# Designing an antibody Fv against the putative DNA-binding transcriptional regulator AlpA from Hyphomicrobiales

Target sequence: MNYHPELPASGFVTPQWVKRRYSISNSTMYSWLAQDYLPKTYRVGPRAVRFRVEDIREFEAKLLSAGKEG

Starting Fv, with heavy (HC) and light (LC) chains each numbered sequentially: VH: QVQLQQWGAGLLKPSETLSLTCAVYGVSGRIYAWYWIRQPPGKGLEWIGEIWPRGYTRYNPSLKSRVTISVDTSKNQFSLKLSSVTAADTAVYYCARFDFRLIGGGLVPTMIWGQGTMVTVSS VL: DIQMTQSPSSLSASVGDRVTITCRASQSIDSSLNWYQQKPGKAPKLLIYAASRLSSGVPSRFSGSGSGTDFTLTISSLQPEDFATYYCQQDDGISRTFGQGTKLEIK

All structures and binding outcomes here come from computation, and none has been measured.

## LC S32D/D92H

When it comes to LC S32D/D92H, predicted binding to the target gets better, and this variant becomes the incumbent.

LC S32, in CDR-L1, lies against the target's S25 and hydrogen bonds to the backbone of N26. Aspartate keeps both interactions and adds side-chain contact with N26. In CDR-L3, LC D92 uses its backbone to bond to the target's N26. Histidine retains that bond, makes another to S27, and rests against N26. Nearby, LC D30 gains a salt bridge with the target's K19.

In effect, a negative charge moves from CDR-L3 to CDR-L1, which may suit the basic K19. Since the swaps arrive together, neither can take the credit alone.

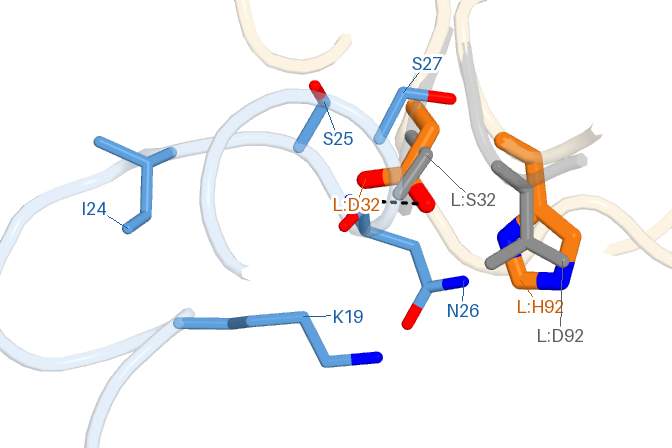
LC S32D/D92H beside the target's K19, I24, S25, N26 and S27, with old side chains in gray, new ones in orange and target residues in blue. These views use one predicted model apiece and draw its polar contacts as dashes; the text follows the consensus of the predictions, so the two can differ.

## HC L102R with LC D32S

The modelled interface after HC L102R and LC D32S is much less stable, so the incumbent stays.

HC L102, in CDR-H3, sits against the target's L63 and L64, and arginine would bring a charge to that hydrophobic patch. LC D32S restores the original serine, removing the aspartate beside the target's S25 and N26. The variant cannot be placed reliably on the target, so there are no new contacts to read. The charge among leucines is a reasonable suspect, but the reversion may contribute too.

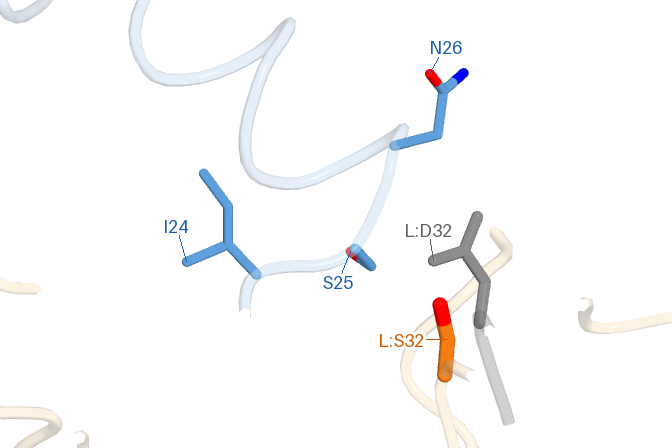
LC D32S with the target's I24, S25 and N26.

## HC F100I with LC D91L

Combining HC F100I with LC D91L is likely a setback, and the incumbent holds.

HC F100, in CDR-H3, lays its ring against the target's T28 and W32. LC D91, in CDR-L3, sits against the target's S25, and its backbone hydrogen bonds to S25 and S27. The variant has no dependable bound structure. We can only infer that isoleucine fills the space less well than a flat ring, that leucine is out of place among serines, or both.

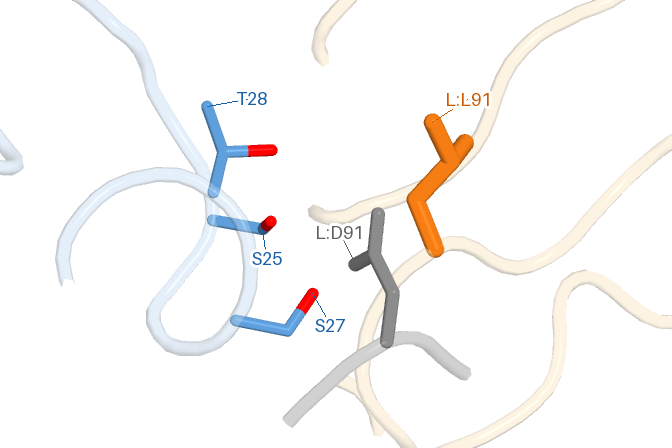
LC D91L with the target's S25, S27 and T28.

## HC R54Q with LC Y49L

Introducing HC R54Q and LC Y49L lowers the binder's predicted affinity, and both swaps are dropped.

HC R54, in CDR-H2, forms a salt bridge with the target's D36 and bonds through its backbone to Q35. Neutral glutamine cannot replace the charge pairing. LC Y49 is a framework residue that only grazes the target's S23, though it could help support neighbouring loops. The lost charge is the more obvious explanation, but the variant's position on the target is too uncertain to confirm it.

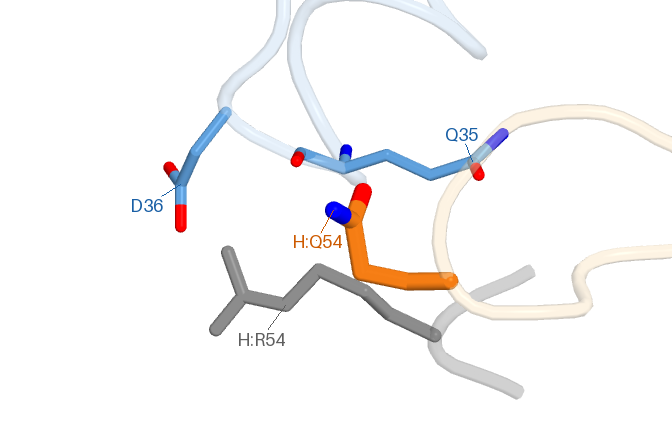
HC R54Q with the target's Q35 and D36.

## LC D32H/H92T

With LC D32H/H92T, computed binding gets worse, leaving the incumbent in place.

Both residues being replaced touch the target's N26 and hydrogen bond with it. Histidine at LC 32 is bulkier than aspartate and lacks its negative charge, while threonine at LC 92 offers less surface than histidine. No trustworthy binding arrangement emerges, so a poorer fit around N26 remains an inference.

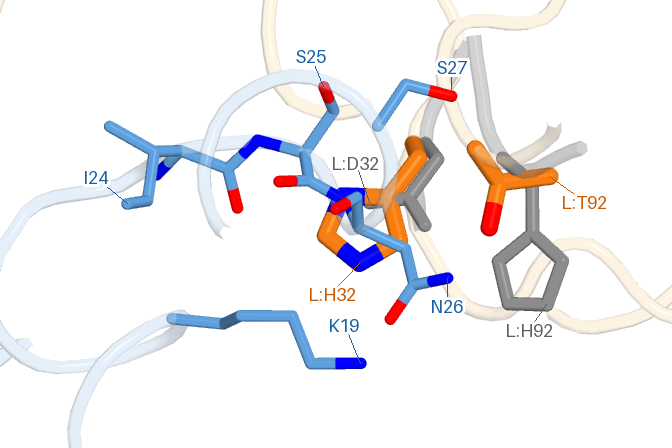
LC D32H/H92T laid onto the earlier design's pose, with the target's K19, I24, S25, N26 and S27.

## LC S31N

The interface after LC S31N is plausibly more stable in the model, and this variant takes over as incumbent.

LC S31, in CDR-L1, has no consistent contact with the target. Asparagine reaches farther and hydrogen bonds to the target's R20. Its neighbours engage as well: LC D30 gains a hydrogen bond to the target's Q16, and LC D32 a salt bridge with K19. Elsewhere, HC L102 loses touch with the target's L63.

This is a single swap, so the gain belongs to it. The likely reason is that an amide and two flanking carboxylates complement the polar, positively charged face of this target helix.

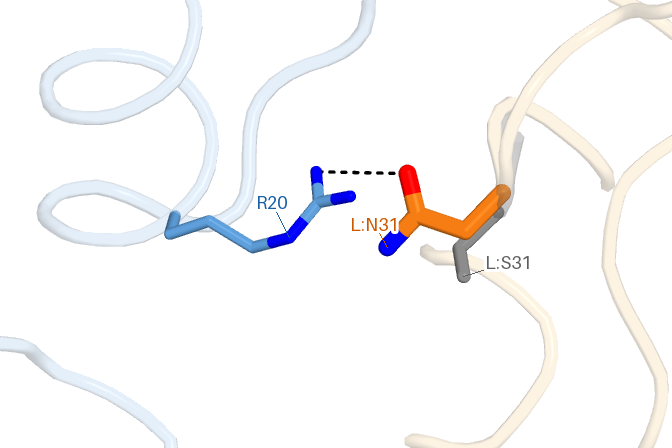
LC S31N with the target's R20.

## HC R30P/Y32H

HC R30P/Y32H is likely an improvement in predicted binding, and both swaps join the incumbent.

In CDR-H1, HC R30 rests on the target's A66, whereas proline contacts L63. HC 32 only brushes the target's Y37, whether it is tyrosine or histidine. Around them, HC I31 gains the target's F59, and HC P53 and R54 settle against Q35. In exchange, HC Y56 leaves the target's Q35, LC D30 loses its bond to Q16, and LC R53 loses its bond to H4.

Proline is nonpolar and restricts the backbone, so it may hold CDR-H1 against the target's hydrophobic patch. Its contribution is not separated from that of the histidine.

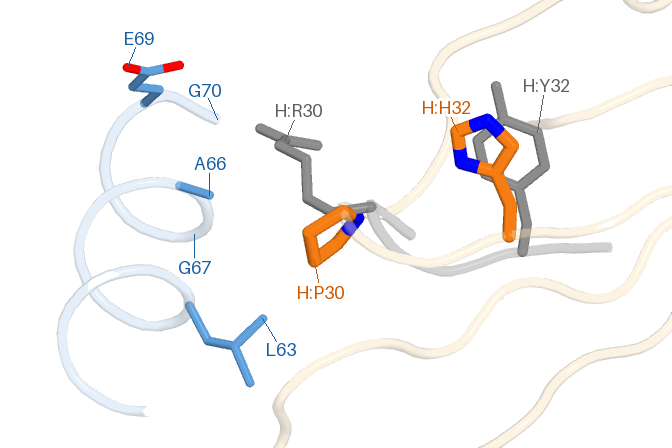
HC R30P/Y32H with the target's L63, A66, G67, E69 and G70.

## LC G93D

Introducing LC G93D leaves predicted affinity about the same, and the incumbent keeps its glycine.

The backbone of LC G93, in CDR-L3, hydrogen bonds to the target's S27, but aspartate makes only slight contact there. LC D91 and H92 also give up backbone bonding to that serine. On the other side of the ledger, HC R58 gains a hydrogen bond to S27, and HC R54 bonds to the backbone of the target's Q35. HC Y56 replaces HC P53 against Q35. The gains and losses appear to cancel.

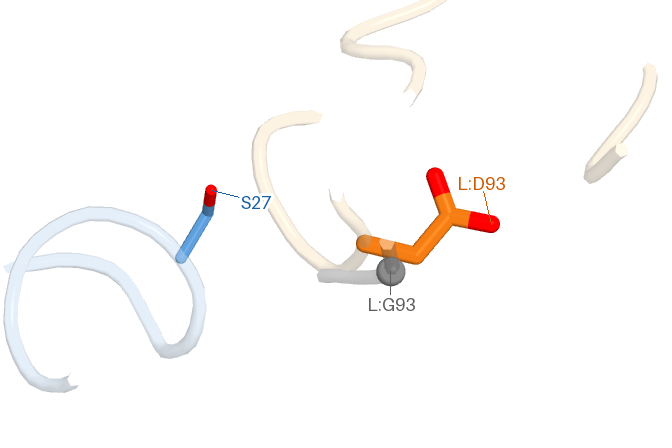
LC G93D with the target's S27.

## HC P30M with LC D91Q

As for HC P30M with LC D91Q, modelled binding gets worse, and neither swap is kept.

Methionine at HC 30 loses proline's contact with the target's L63 and finds no lasting substitute. LC D91 bonds to the target's S25 through both side chain and backbone, and to S27 through its backbone. Glutamine loses all of this and merely skims T28. The binder shifts on the target, with HC I31 leaving W32, Y37 and F59 for K62.

Either swap could drive the shift. Still, both leucine and glutamine at LC 91 appear in weaker variants, which suggests that a short carboxylate suits this site.

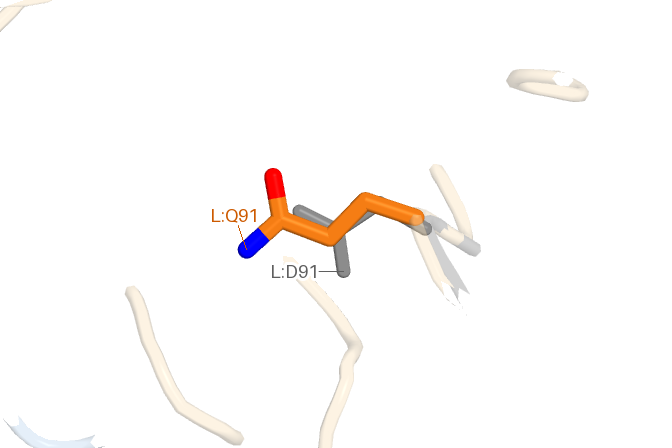
LC D91Q with the old binder laid onto the new pose, where no target residue is close enough to be drawn.

## HC P53G/Y56F

The interface after HC P53G/Y56F is predicted to be less stable, so the incumbent remains.

In CDR-H2, HC P53 leans on the target's Q35, and glycine trades this for a backbone hydrogen bond to the same residue. Phenylalanine at HC 56 keeps tyrosine's contacts with the target's S31 and A34 and adds Q35. LC R53 also picks up the target's Y3.

These contacts do not explain the decline. Greater loop flexibility or the missing tyrosine hydroxyl might be responsible.

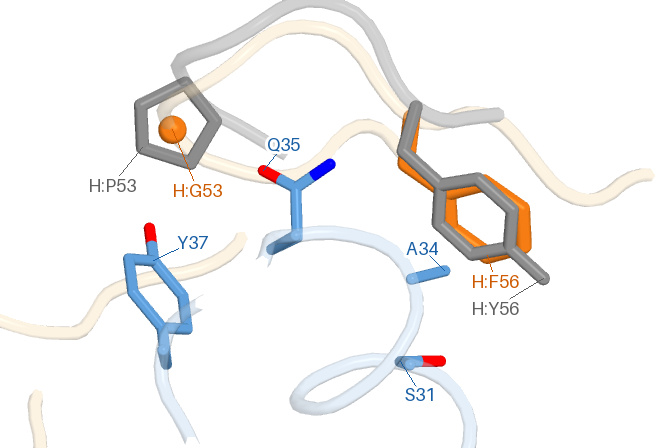
HC P53G/Y56F with the target's S31, A34, Q35 and Y37.

## HC W52Y with LC G93Y

Pairing HC W52Y with LC G93Y is likely a wash for predicted binding, and the incumbent is unchanged.

HC W52, in CDR-H2, spans the target's S31, W32, Q35 and Y37. Tyrosine covers the same residues, so another large aromatic ring seems able to do the job. At LC 93, tyrosine loses glycine's backbone bond to the target's S27, just as aspartate does. Elsewhere, HC H32 and P53 engage the target's Y37, while contacts with Q35 thin out and HC F100 leaves T28. These exchanges seem to balance.

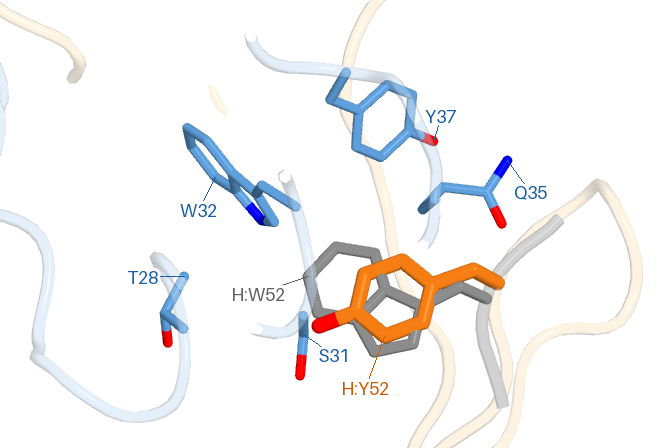
HC W52Y with the target's T28, S31, W32, Q35 and Y37.

## HC G106I/V108T

Introducing HC G106I/V108T raises predicted affinity, making this variant the incumbent.

Both positions lie in CDR-H3. HC 106 has only marginal contact with the target's H4 before and after, and HC 108 has no persistent target contact as either valine or threonine. Direct contacts therefore do not account for the gain. Replacing a flexible glycine with a branched residue may steady the loop, and threonine may be more comfortable near solvent, but both ideas are conjecture.

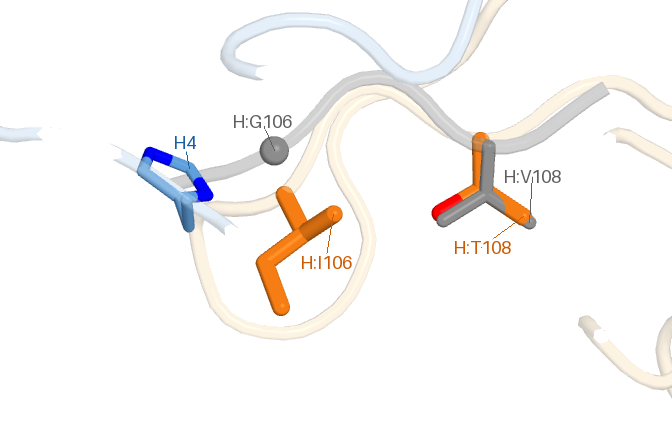
HC G106I/V108T with the target's H4.

## HC Y56R with LC D32W

When it comes to HC Y56R with LC D32W, predicted binding gets much worse, and the incumbent stands.

Arginine at HC 56 keeps contact with the target's S31 and A34 and adds a hydrogen bond to S31, but HC E50 loses its own bond to that serine. Tryptophan at LC 32 spreads over the target's S23, I24 and S25, giving up aspartate's salt bridge with K19 and its bond to the N26 backbone. LC D30 also loses its salt bridges with the target's K19 and R20.

The broken charge network is a plausible cause, and it fits the weaker variants carrying serine or histidine at LC 32. Each of those also includes another swap, so the case is suggestive only.

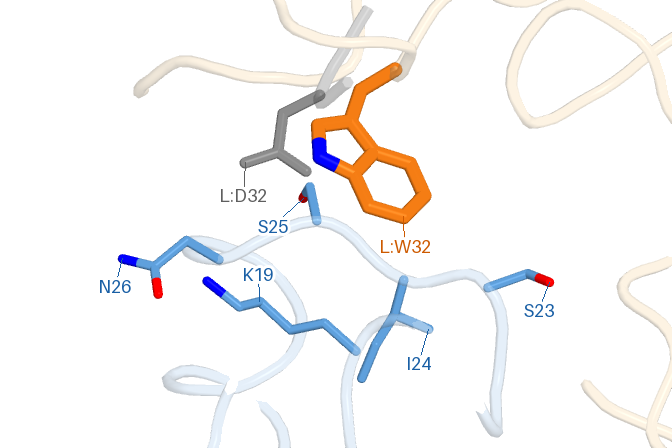
LC D32W with the target's K19, S23, I24, S25 and N26.

## HC F100V/L107P

The computed interface after HC F100V/L107P is plausibly less stable, and both swaps are set aside.

HC F100 touches the target's T28 and W32, while the smaller valine reaches only W32. HC L107 also lies against W32, but proline contacts the target's Y22 and L63 instead. HC L102 gains the target's G67. The new contacts apparently fail to make up for thinner coverage of T28 and W32, and proline may also reshape CDR-H3.

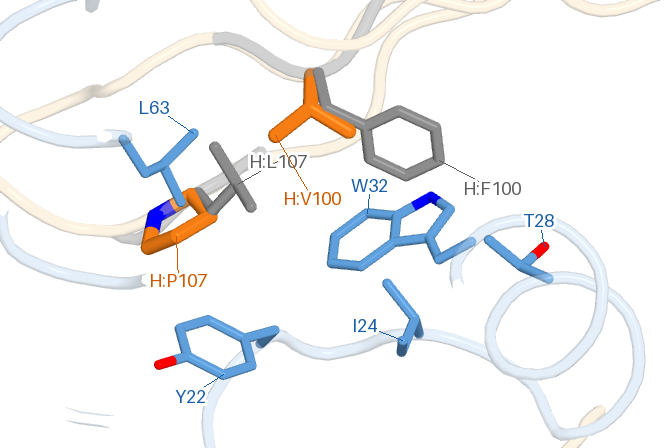
HC F100V/L107P with the target's Y22, I24, T28, W32 and L63.

## HC R54H with LC R53Q

HC R54H together with LC R53Q is likely a large setback for predicted binding, so the incumbent is retained.

HC R54 contacts the target's Q35 and pairs with D36, whereas histidine is shorter and mostly neutral. LC R53, in CDR-L2, touches and hydrogen bonds to the target's S23, which glutamine may struggle to reach. The variant yields no credible bound structure. Both replacements of HC R54 accompany a decline, pointing to the salt bridge, although neither is tested alone.

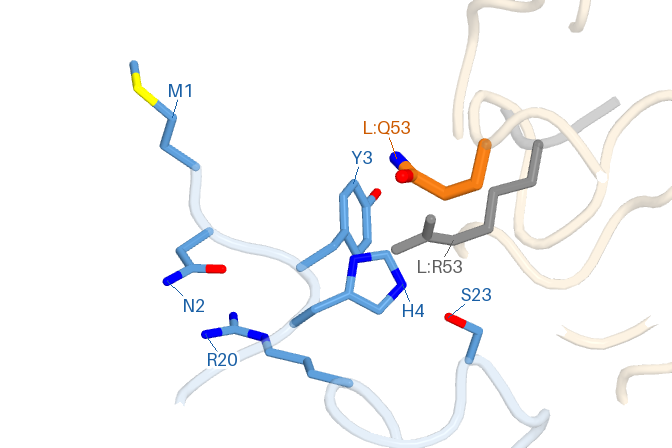
LC R53Q with the target's M1, N2, Y3, H4, R20 and S23.

## The resulting design

The best design overall carries HC R30P/Y32H/G106I/V108T and LC S31N/S32D/D92H. Its predicted binding is far better than that of the starting Fv, though the modelled interface is only moderately certain.

Final sequence: VH: QVQLQQWGAGLLKPSETLSLTCAVYGVSGPIHAWYWIRQPPGKGLEWIGEIWPRGYTRYNPSLKSRVTISVDTSKNQFSLKLSSVTAADTAVYYCARFDFRLIGGILTPTMIWGQGTMVTVSS VL: DIQMTQSPSSLSASVGDRVTITCRASQSIDNDLNWYQQKPGKAPKLLIYAASRLSSGVPSRFSGSGSGTDFTLTISSLQPEDFATYYCQQDHGISRTFGQGTKLEIK

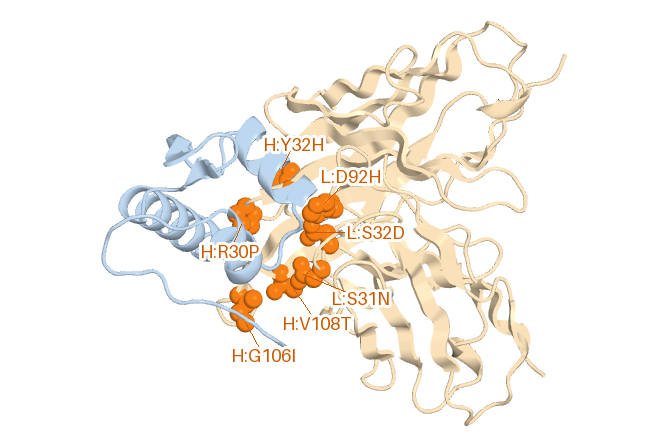
The whole final complex, with the target in pale blue, the binder in pale orange and side chains that differ from the start as orange spheres.

## What this target wants from a binder

On the light chain, the predictions favor acidic and polar groups facing the target's Q16, K19 and R20. These come from LC D30, N31 and D32, with the asparagine being the only gain traced to a single swap. The target's S25 to T28 stretch takes hydrogen bonds from LC D91, H92, G93 and R96. LC 93 tolerates aspartate or tyrosine without evident benefit.

On the heavy chain, the predictions favor nonpolar side chains over the target's W32, Y37, F59, L63 and L64. HC P30, I31, L102 and L107 supply these, along with an aromatic ring at HC 100 and tryptophan or tyrosine at HC 52. At the edge of this patch, HC R54 pairs with the target's D36, HC E50 bonds to S31, and HC P53 and Y56 cover Q35 and A34. HC I106 and T108 are favored as a pair despite having little target contact.

The predictions argue against replacing the aspartates at LC 32 and 91, neutralizing HC R54, shrinking HC F100, putting a charge at HC 102, or combining HC P53G with Y56F. These cautions all rest on paired swaps, so each is less certain for any one residue.